# Mutating a minibinder against an actinomycete DsbA family protein

The starting design was an 89-residue helical minibinder that lay against its target, a DsbA family protein from Actinomycetota, mainly through helices 1 and 3. Nothing here was measured: all structures and outcomes are computed predictions.

Target: MPADELTSAQIRPVGADDHVRGDHGQVVVMYADLACPRCAVEALRLRDAGARVAFRHFALKTKHPRSVALACAAEAAGRQGAFWAFHDAIYEDQGHLDDPHLWERCGRLGLDLERFEADRRGEDVLERVRRDTREGMRAGVTGTPAVKRPSVD

Starting design: GVDEESARDIAALMAGIEEGRPLSARALRIGARLVAKIPVALADALAEEVIRAIEKELRSGKASRRHRRQLRRARRELKRLLRRVRRKR

The predicted pose of the binder on its target:
């Protein structure tokens, strides 16, 4: 696989499994870390522009200690229909990422806290976070935020 | 950050792993060089993926005896590099 250009991978096409919002323009894929302040700036800028965005995790646990936990928490919120609301609540206050403040966000969003706590610890949620991060590395993502245009199907 | 050559090498290495290709001696050398060179958080994530791929290949039973020795040696080297990189923070 050492060949430079022949083994470069395209990103996975945006599909039903992706978290997507916005309706303006061609979809872009954002590889991001919920503990990353620069990601917060870019994600909220894209939201305010109405950009069509698919979010994928790029969670490097040794960069930000909370990265994987926040990614798993966002997936848990997503199982209750609140992925983007939780995502935005995290990015709008990067100074309060500990569990009590996650629970406060769950309360504001009307989420079932017992379900949230169980789901964010699930192996399936963790594997999705790891999968997104592996896919990001394959796509050449080396840091966050990274915005990519997927290939046409 | 990470220079373009390193980014391409990471992508190529990860593509081979995802495709299930056996980890060649060259791929293992590239992985070790990357882990020693790139920022620590990314090096940690990459090394974990390469180690996981090594372990999967060892479990498959398909590698020759010589290649298994090569994989085990590379795994030891990657773990040693990770300990060193993590100490630097």
């Amino acid at each position: 696989m050492p060949a430079d250009e022949l083994t470069s991978a395209q990103i996975r096409p945006v599909g039903a499994d992706d978290h997507v919002r916005g309706d303006h323009g061609q979809v872009v894929v954002m590889y991001a870390d919920l503990a990353c302040p620069r990601c917060a700036v870019e994600a909220l800028r894209l939201r305010d522009a109405g950009a069509r965005v698919a979010f994928r995790h790029f969670a490097l646990k040794t960069k930000h200690p909370r990265s994987v936990a926040l990614a798993c928490a966002a997936e848990a919120a997503g199982r209750q229909g609140a992925f983007w609301a939780f995502h935005d609540a995290i990015y709008e206050d990067q100074g309060h990422l500990d569990d009590p403040h996650l629970w406060e966000r769950c309360g504001r969003l009307g989420l079932d806290l017992e379900r949230f706590e169980a789901d964010r610890r699930g192996e399936d949620v963790l594997e999705r976070v790891r999968r997104d991060t592996r896919e990001g590395m394959r796509a050449g993502v080396t840091g966050t935020p990274a915005v990519k245009r997927p290939s046409v199907d | 950050g990470v220079d373009e050559e390193s980014a391409r090498d990471i992508a190529a290495l990860m593509a081979g792993i995802e495709e299930g290709r056996p980890l060649s001696a060259r791929a293992l050398r590239i992985g070790a060089r990357l882990v020693a060179k790139i920022p620590v958080a990314l090096a940690d994530a990459l090394a974990e993926e390469v180690i996981r791929a090594i372990e999967k290949e060892l479990r498959s039973g398909k590698a020759s005896r010589r290649h298994r020795r090569q994989l085990r040696r590379a795994r030891r080297e990657l773990k040693r590099l990770l300990r060193r990189v993590r100490r630097k923070r």

Binder helix 1 rested on a target helix carrying R134, M137 and R138. Binder helix 3 reached the same helix and the target loops bearing L60 to K63 and T142. Each step mutated the baseline, meaning the best design up to that point.

## Step 1: V2->W, M14->I and R21->E

Binder V2 packed against target T142, and binder M14 against target R134, M137 and R138. Binder R21 had no stable contact. Predicted binding weakened relative to the baseline.

I14 kept methionine's partners, and binder E19 and E49 gained salt bridges to target R138 and R134. Neither W2 nor E21 held a contact. Losing T142 may have contributed, but the mutations were not separated.

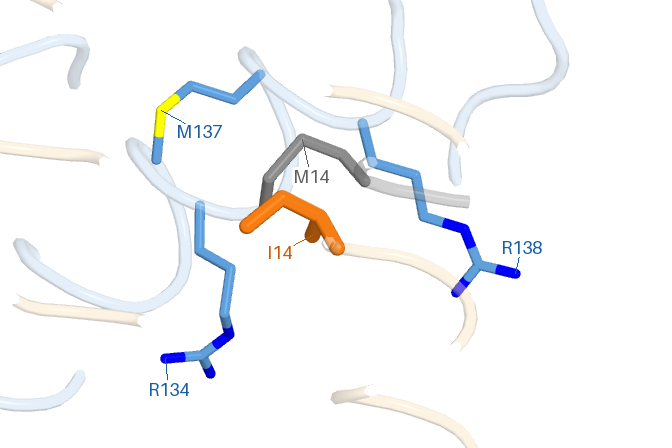
M14->I beside target R134, M137 and R138, with the old side chain gray, the new one orange and target residues blue. The close-ups each come from a single predicted structure, whose polar contacts are dashed; the text follows the consensus of the predictions, so the two can differ.

## Step 2: E18->D and L42->A

Binder E18 lay against target R138, while binder L42, in helix 3, touched target M137 and T142. Placed in the baseline, the pair shifted predicted binding sharply for the worse.

No reliable bound arrangement emerged. Both side chains became shorter, so either could have fallen short of its partners.

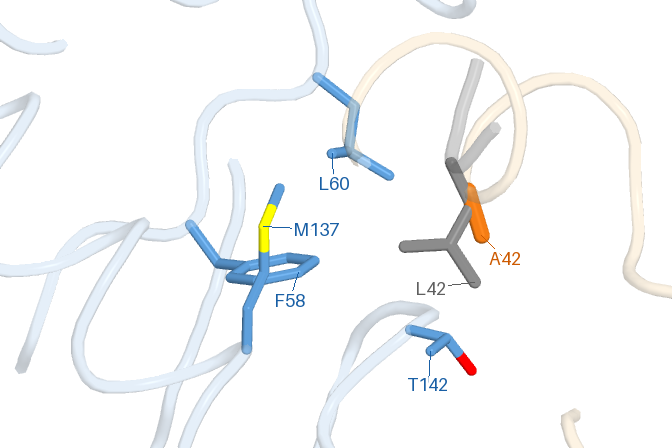
L42->A with target F58, L60, M137 and T142.

## Step 3: L42->V

This mutation alone changed the binder leucine touching target M137 and T142. The variant was predicted to be much less able to bind.

Its position on the target was uncertain. Valine is hydrophobic but shorter and branched next to the backbone, suggesting that this site needed leucine's reach and shape.

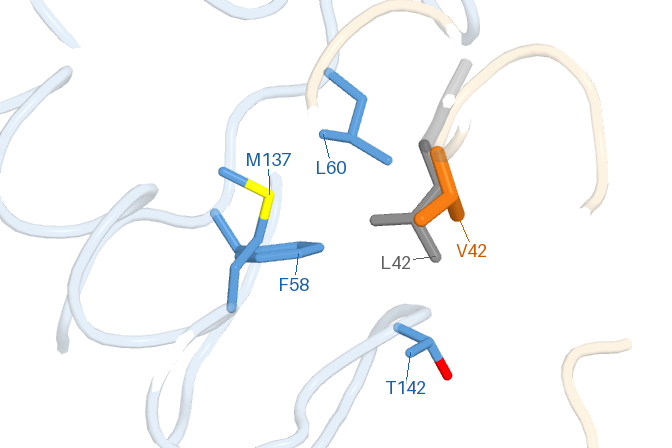
L42->V with target F58, L60, M137 and T142.

## Step 4: R26->H

Binder R26, in helix 2, had no lasting contact with the target. The computed result was an essentially neutral change, and the baseline was kept.

H26 also stayed clear of the target, which probably explains why reducing size and positive charge mattered little.

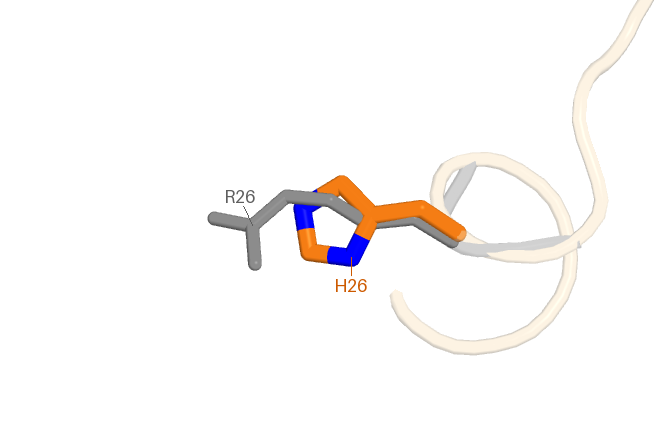
R26->H, with the old binder laid onto the new pose and no target residue near enough to draw.

## Step 5: A27->L and L42->A

Binder A27, in helix 2, made no stable contact, whereas binder L42 met target M137 and T142. With both mutations, the binder was predicted to underperform the baseline by a wide margin.

The model could not place it reliably. Shortening position 42 was the likelier cause, given the valine result, although L27 was not tested alone.

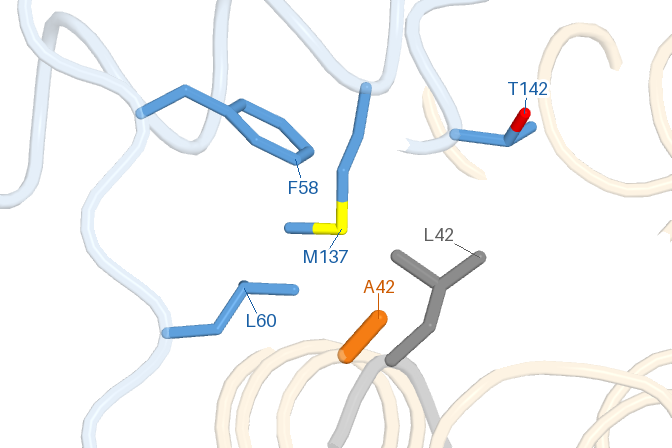
L42->A with target F58, L60, M137 and T142, the variant laid onto the earlier design's pose.

## Step 6: A7->R

Binder A7, in helix 1, only grazed target G140 and T142. In the model, the mutation enhanced binding, and this variant became the baseline.

R7 packed against target T142. Binder E49 gained a salt bridge to target R134, while binder M14 lost contact with that residue. The long side chain probably spanned a gap to the target loop that alanine could not fill.

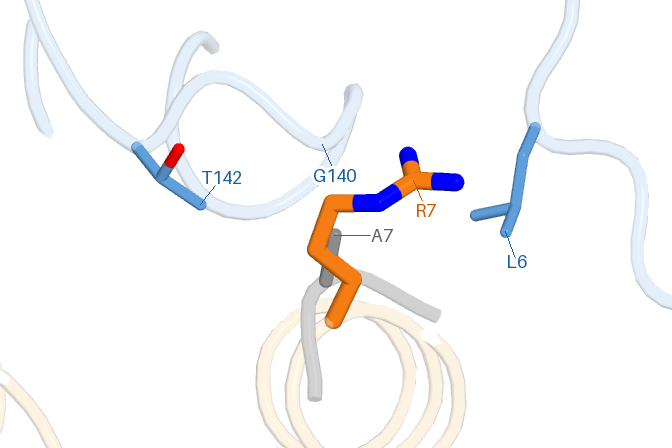
A7->R with target L6, G140 and T142.

## Step 7: M14->Q, L46->M and R52->A

Binder M14 rested on target M137 and R138, and binder L46 on M137. Binder R52 touched target R130, bringing positive charges together. Predicted binding weakened greatly relative to the baseline.

No dependable complex was obtained. Disturbing the hydrophobic packing around target M137 may have outweighed any relief of repulsion, though the individual effects remained unknown.

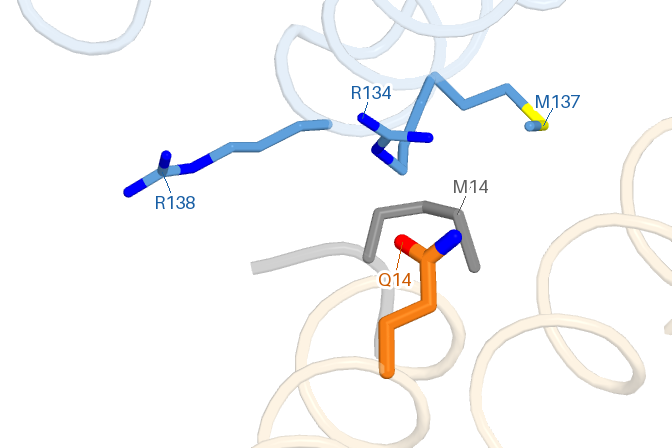
M14->Q with target R134, M137 and R138, the variant laid onto the earlier design's pose.

## Step 8: M14->D

Here only the binder methionine against target M137 and R138 was replaced. The mutation caused a large unfavorable shift in predicted binding.

The binder had no well-defined placement. Nearby target arginines might seem to invite an acid, but this position probably needed nonpolar packing, which a short, charged aspartate cannot supply.

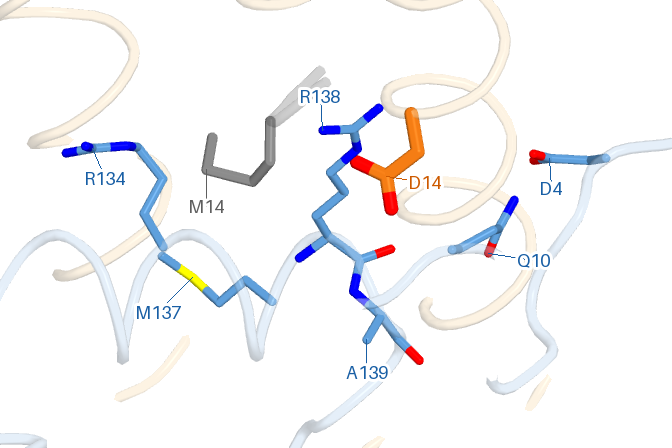
M14->D with target D4, Q10, R134, M137, R138 and A139, the variant laid onto the earlier design's pose.

## Step 9: E18->Y, D44->Q and R52->W

In the baseline, binder E18 formed a salt bridge with target R134 and sat near the like-charged target E135. Binder D44 touched target T62, and binder R52 touched target R130. The variant was expected to be far less able to bind.

Y18 packed against target R138, Q44 only brushed T62, and W52 held no contact. Binder L42 gained target L60, but binder E49 lost its salt bridge to R134. Losing both bridges to that arginine may have contributed.

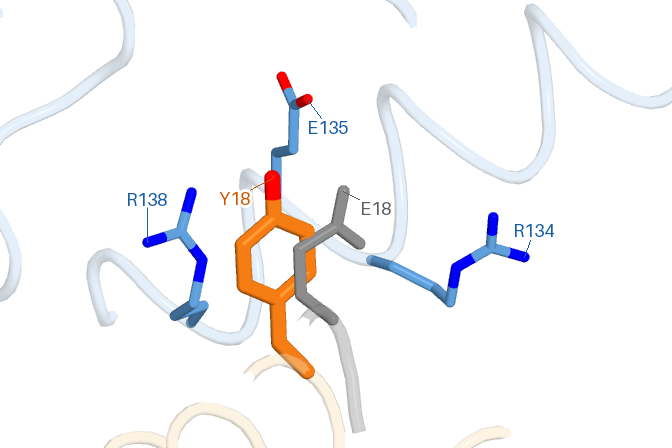
E18->Y with target R134, E135 and R138.

## Step 10: V2->S

Binder V2, in the N-terminal loop, packed against target T142. The prediction for this mutation was a major setback.

S2 lost that contact, as W2 had. Valine's compact, nonpolar side chain probably suited the threonine's methyl group better than a small polar one did.

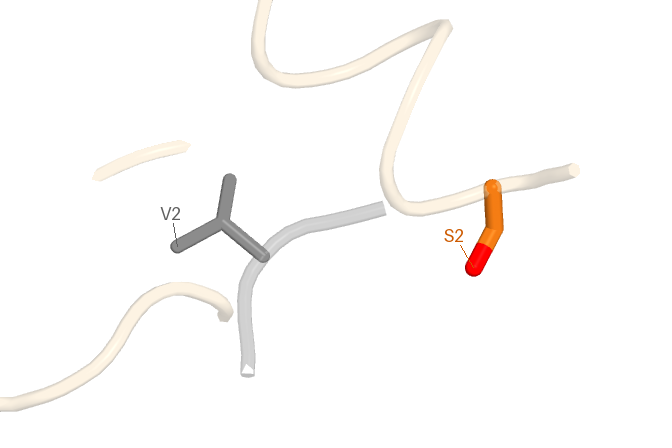
V2->S, with the old binder laid onto the new pose and no target residue near enough to draw.

## Step 11: A15->S and D44->E

Binder A15 sat against target R138, and binder D44 against target T62. With these mutations, the binder underperformed the baseline in the prediction.

Both contacts persisted, and E44 added a hydrogen bond to T62. Binder M14 and L42 gained target R134 and L60, respectively, and binder E18 no longer lay near target E135. These apparently favorable changes did not explain the decline.

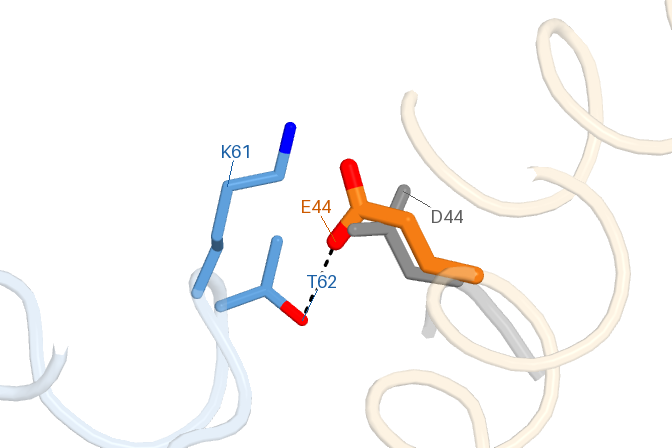
D44->E with target K61 and T62.

## Step 12: M14->W

This step put a large aromatic group where binder M14 met target M137 and R138. Modeled binding was severely impaired.

The model found no convincing way to seat the binder. Taken with the aspartate result, this suggested that position 14 needed both nonpolar character and a close fit, with little room for a rigid ring.

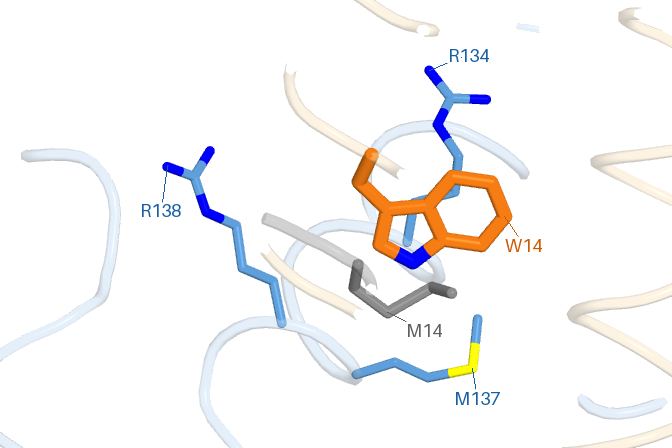
M14->W with target R134, M137 and R138.

## Step 13: A15->I

Binder A15, in helix 1, lay against target R138. Predicted binding was much weaker than that of the baseline.

I15 still touched R138, but binder A11, one turn away, no longer did. The branched side chain may have wedged the helix away from the arginine.

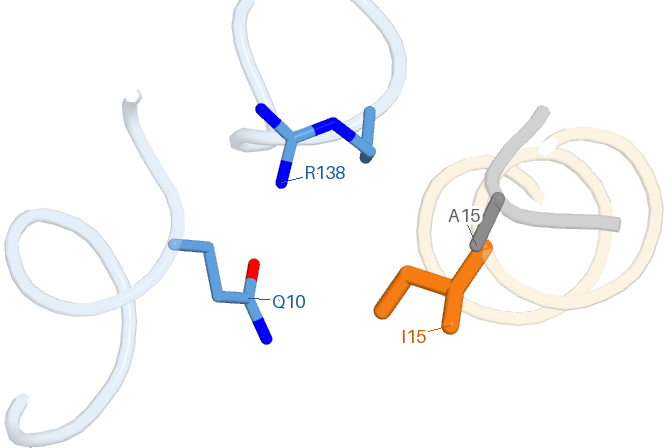
A15->I with target Q10 and R138.

## Step 14: L42->A

This time the binder leucine contacting target M137 and T142 was changed to alanine with no accompanying mutation. Predicted binding shifted strongly in the unfavorable direction.

Again no trustworthy complex formed in the model. This mutation could therefore account for the results of steps 2 and 5, probably by leaving a cavity within the interface. The effects of E18->D and A27->L remained unresolved.

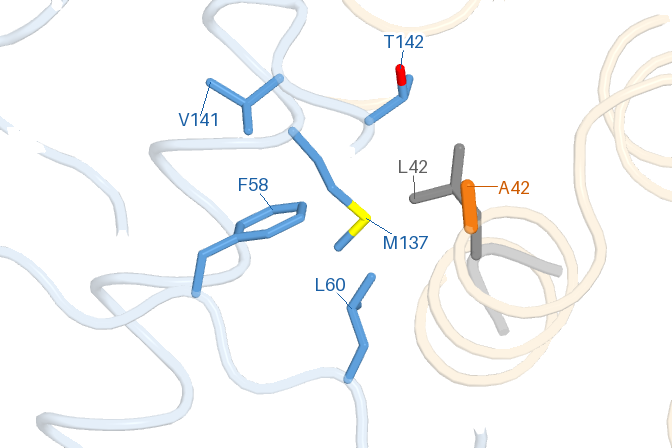
L42->A with target F58, L60, M137, V141 and T142.

## Step 15: G1->Q and V40->P

Binder G1 had no stable contact, and binder V40, in helix 3, only skimmed target T62. The variant was predicted to be better able to bind and became the baseline, retaining R7.

Neither position gained contacts. Elsewhere, binder M14 reached target R134 and binder L42 reached target L60, while the binder's E49 salt bridge to R134 and R52 packing on R130 were lost. Proline may have stiffened the start of helix 3, but the contacts offered no clear explanation and neither mutation was isolated.

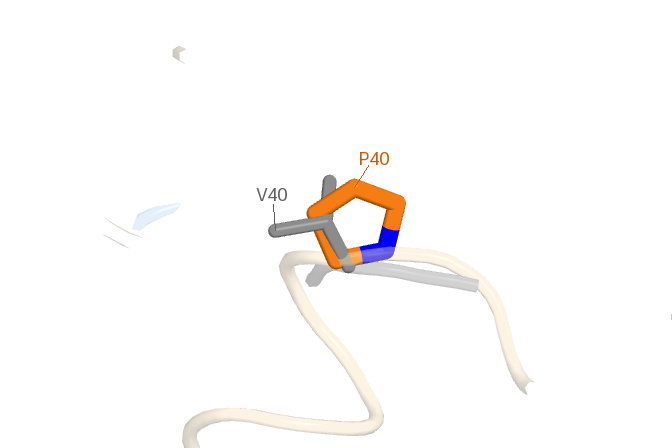
V40->P, with no target residue near enough to draw.

## Step 16: R7->K, E19->K and A36->R

In this baseline, binder R7 packed against target G140 and hydrogen-bonded to its backbone. Binder E19 and A36 had no persistent contacts. The computed outcome was an improvement, and all three mutations were kept.

K7 packed against target T142, while K19 and R36 stayed out of contact. Binder L42 exchanged target L60 for F58, binder L46 gained target M137, and binder E49 regained its salt bridge to target R134. Better seating of helix 3 may have helped, but no single mutation could be credited.

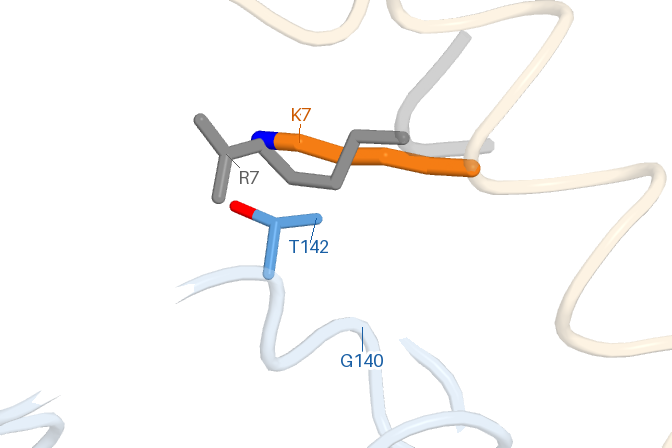
R7->K with target G140 and T142.

## The final design and what the target favors

The best design came from step 16 and differed from the start by G1->Q, A7->K, E19->K, A36->R and V40->P. It was predicted to bind far better than the starting design, with a confidently modeled interface.

Final design: QVDEESKRDIAALMAGIEKGRPLSARALRIGARLVRKIPPALADALAEEVIRAIEKELRSGKASRRHRRQLRRARRELKRLLRRVRRKR

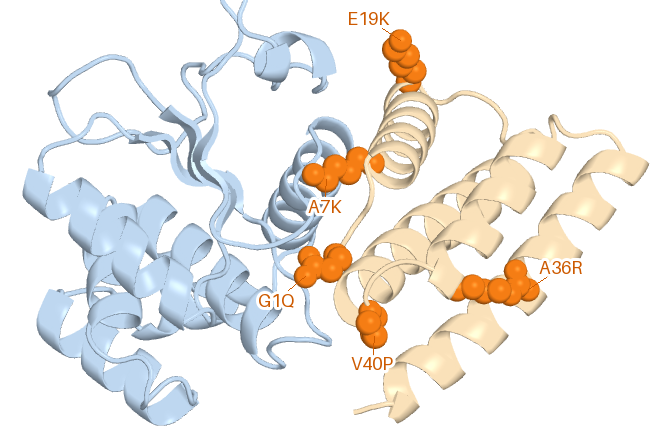
The whole final complex, with the target pale blue, the binder pale orange and side chains that differ from the start as orange spheres.

The predictions favor closely fitted nonpolar side chains around target M137, supplied by binder I10, M14, L42, A45 and L46. The evidence was strongest for leucine at binder position 42, which also met target F58 and T142, and methionine at position 14. At target T142, they favor valine at binder position 2 and a long side chain, arginine or lysine, at position 7. Against target R138, they favor alanine at binder position 15, one turn from A11.

Around this core, binder E18, E48 and E49 formed salt bridges with target R138, K61 and R134, respectively, and binder D44 met target T62. Acids appear to suit this rim, although none was tested alone and extra bridges did not guarantee improvement. Binder R52 and R86 remained near the like-charged target R130 and K61, and binder E18 near target E135, with no evidence that removing these pairings would help.

The predictions argue against shortening binder L42, placing an acid or a bulky ring at position 14, putting a large branched residue at position 15, or replacing V2 with a small polar side chain.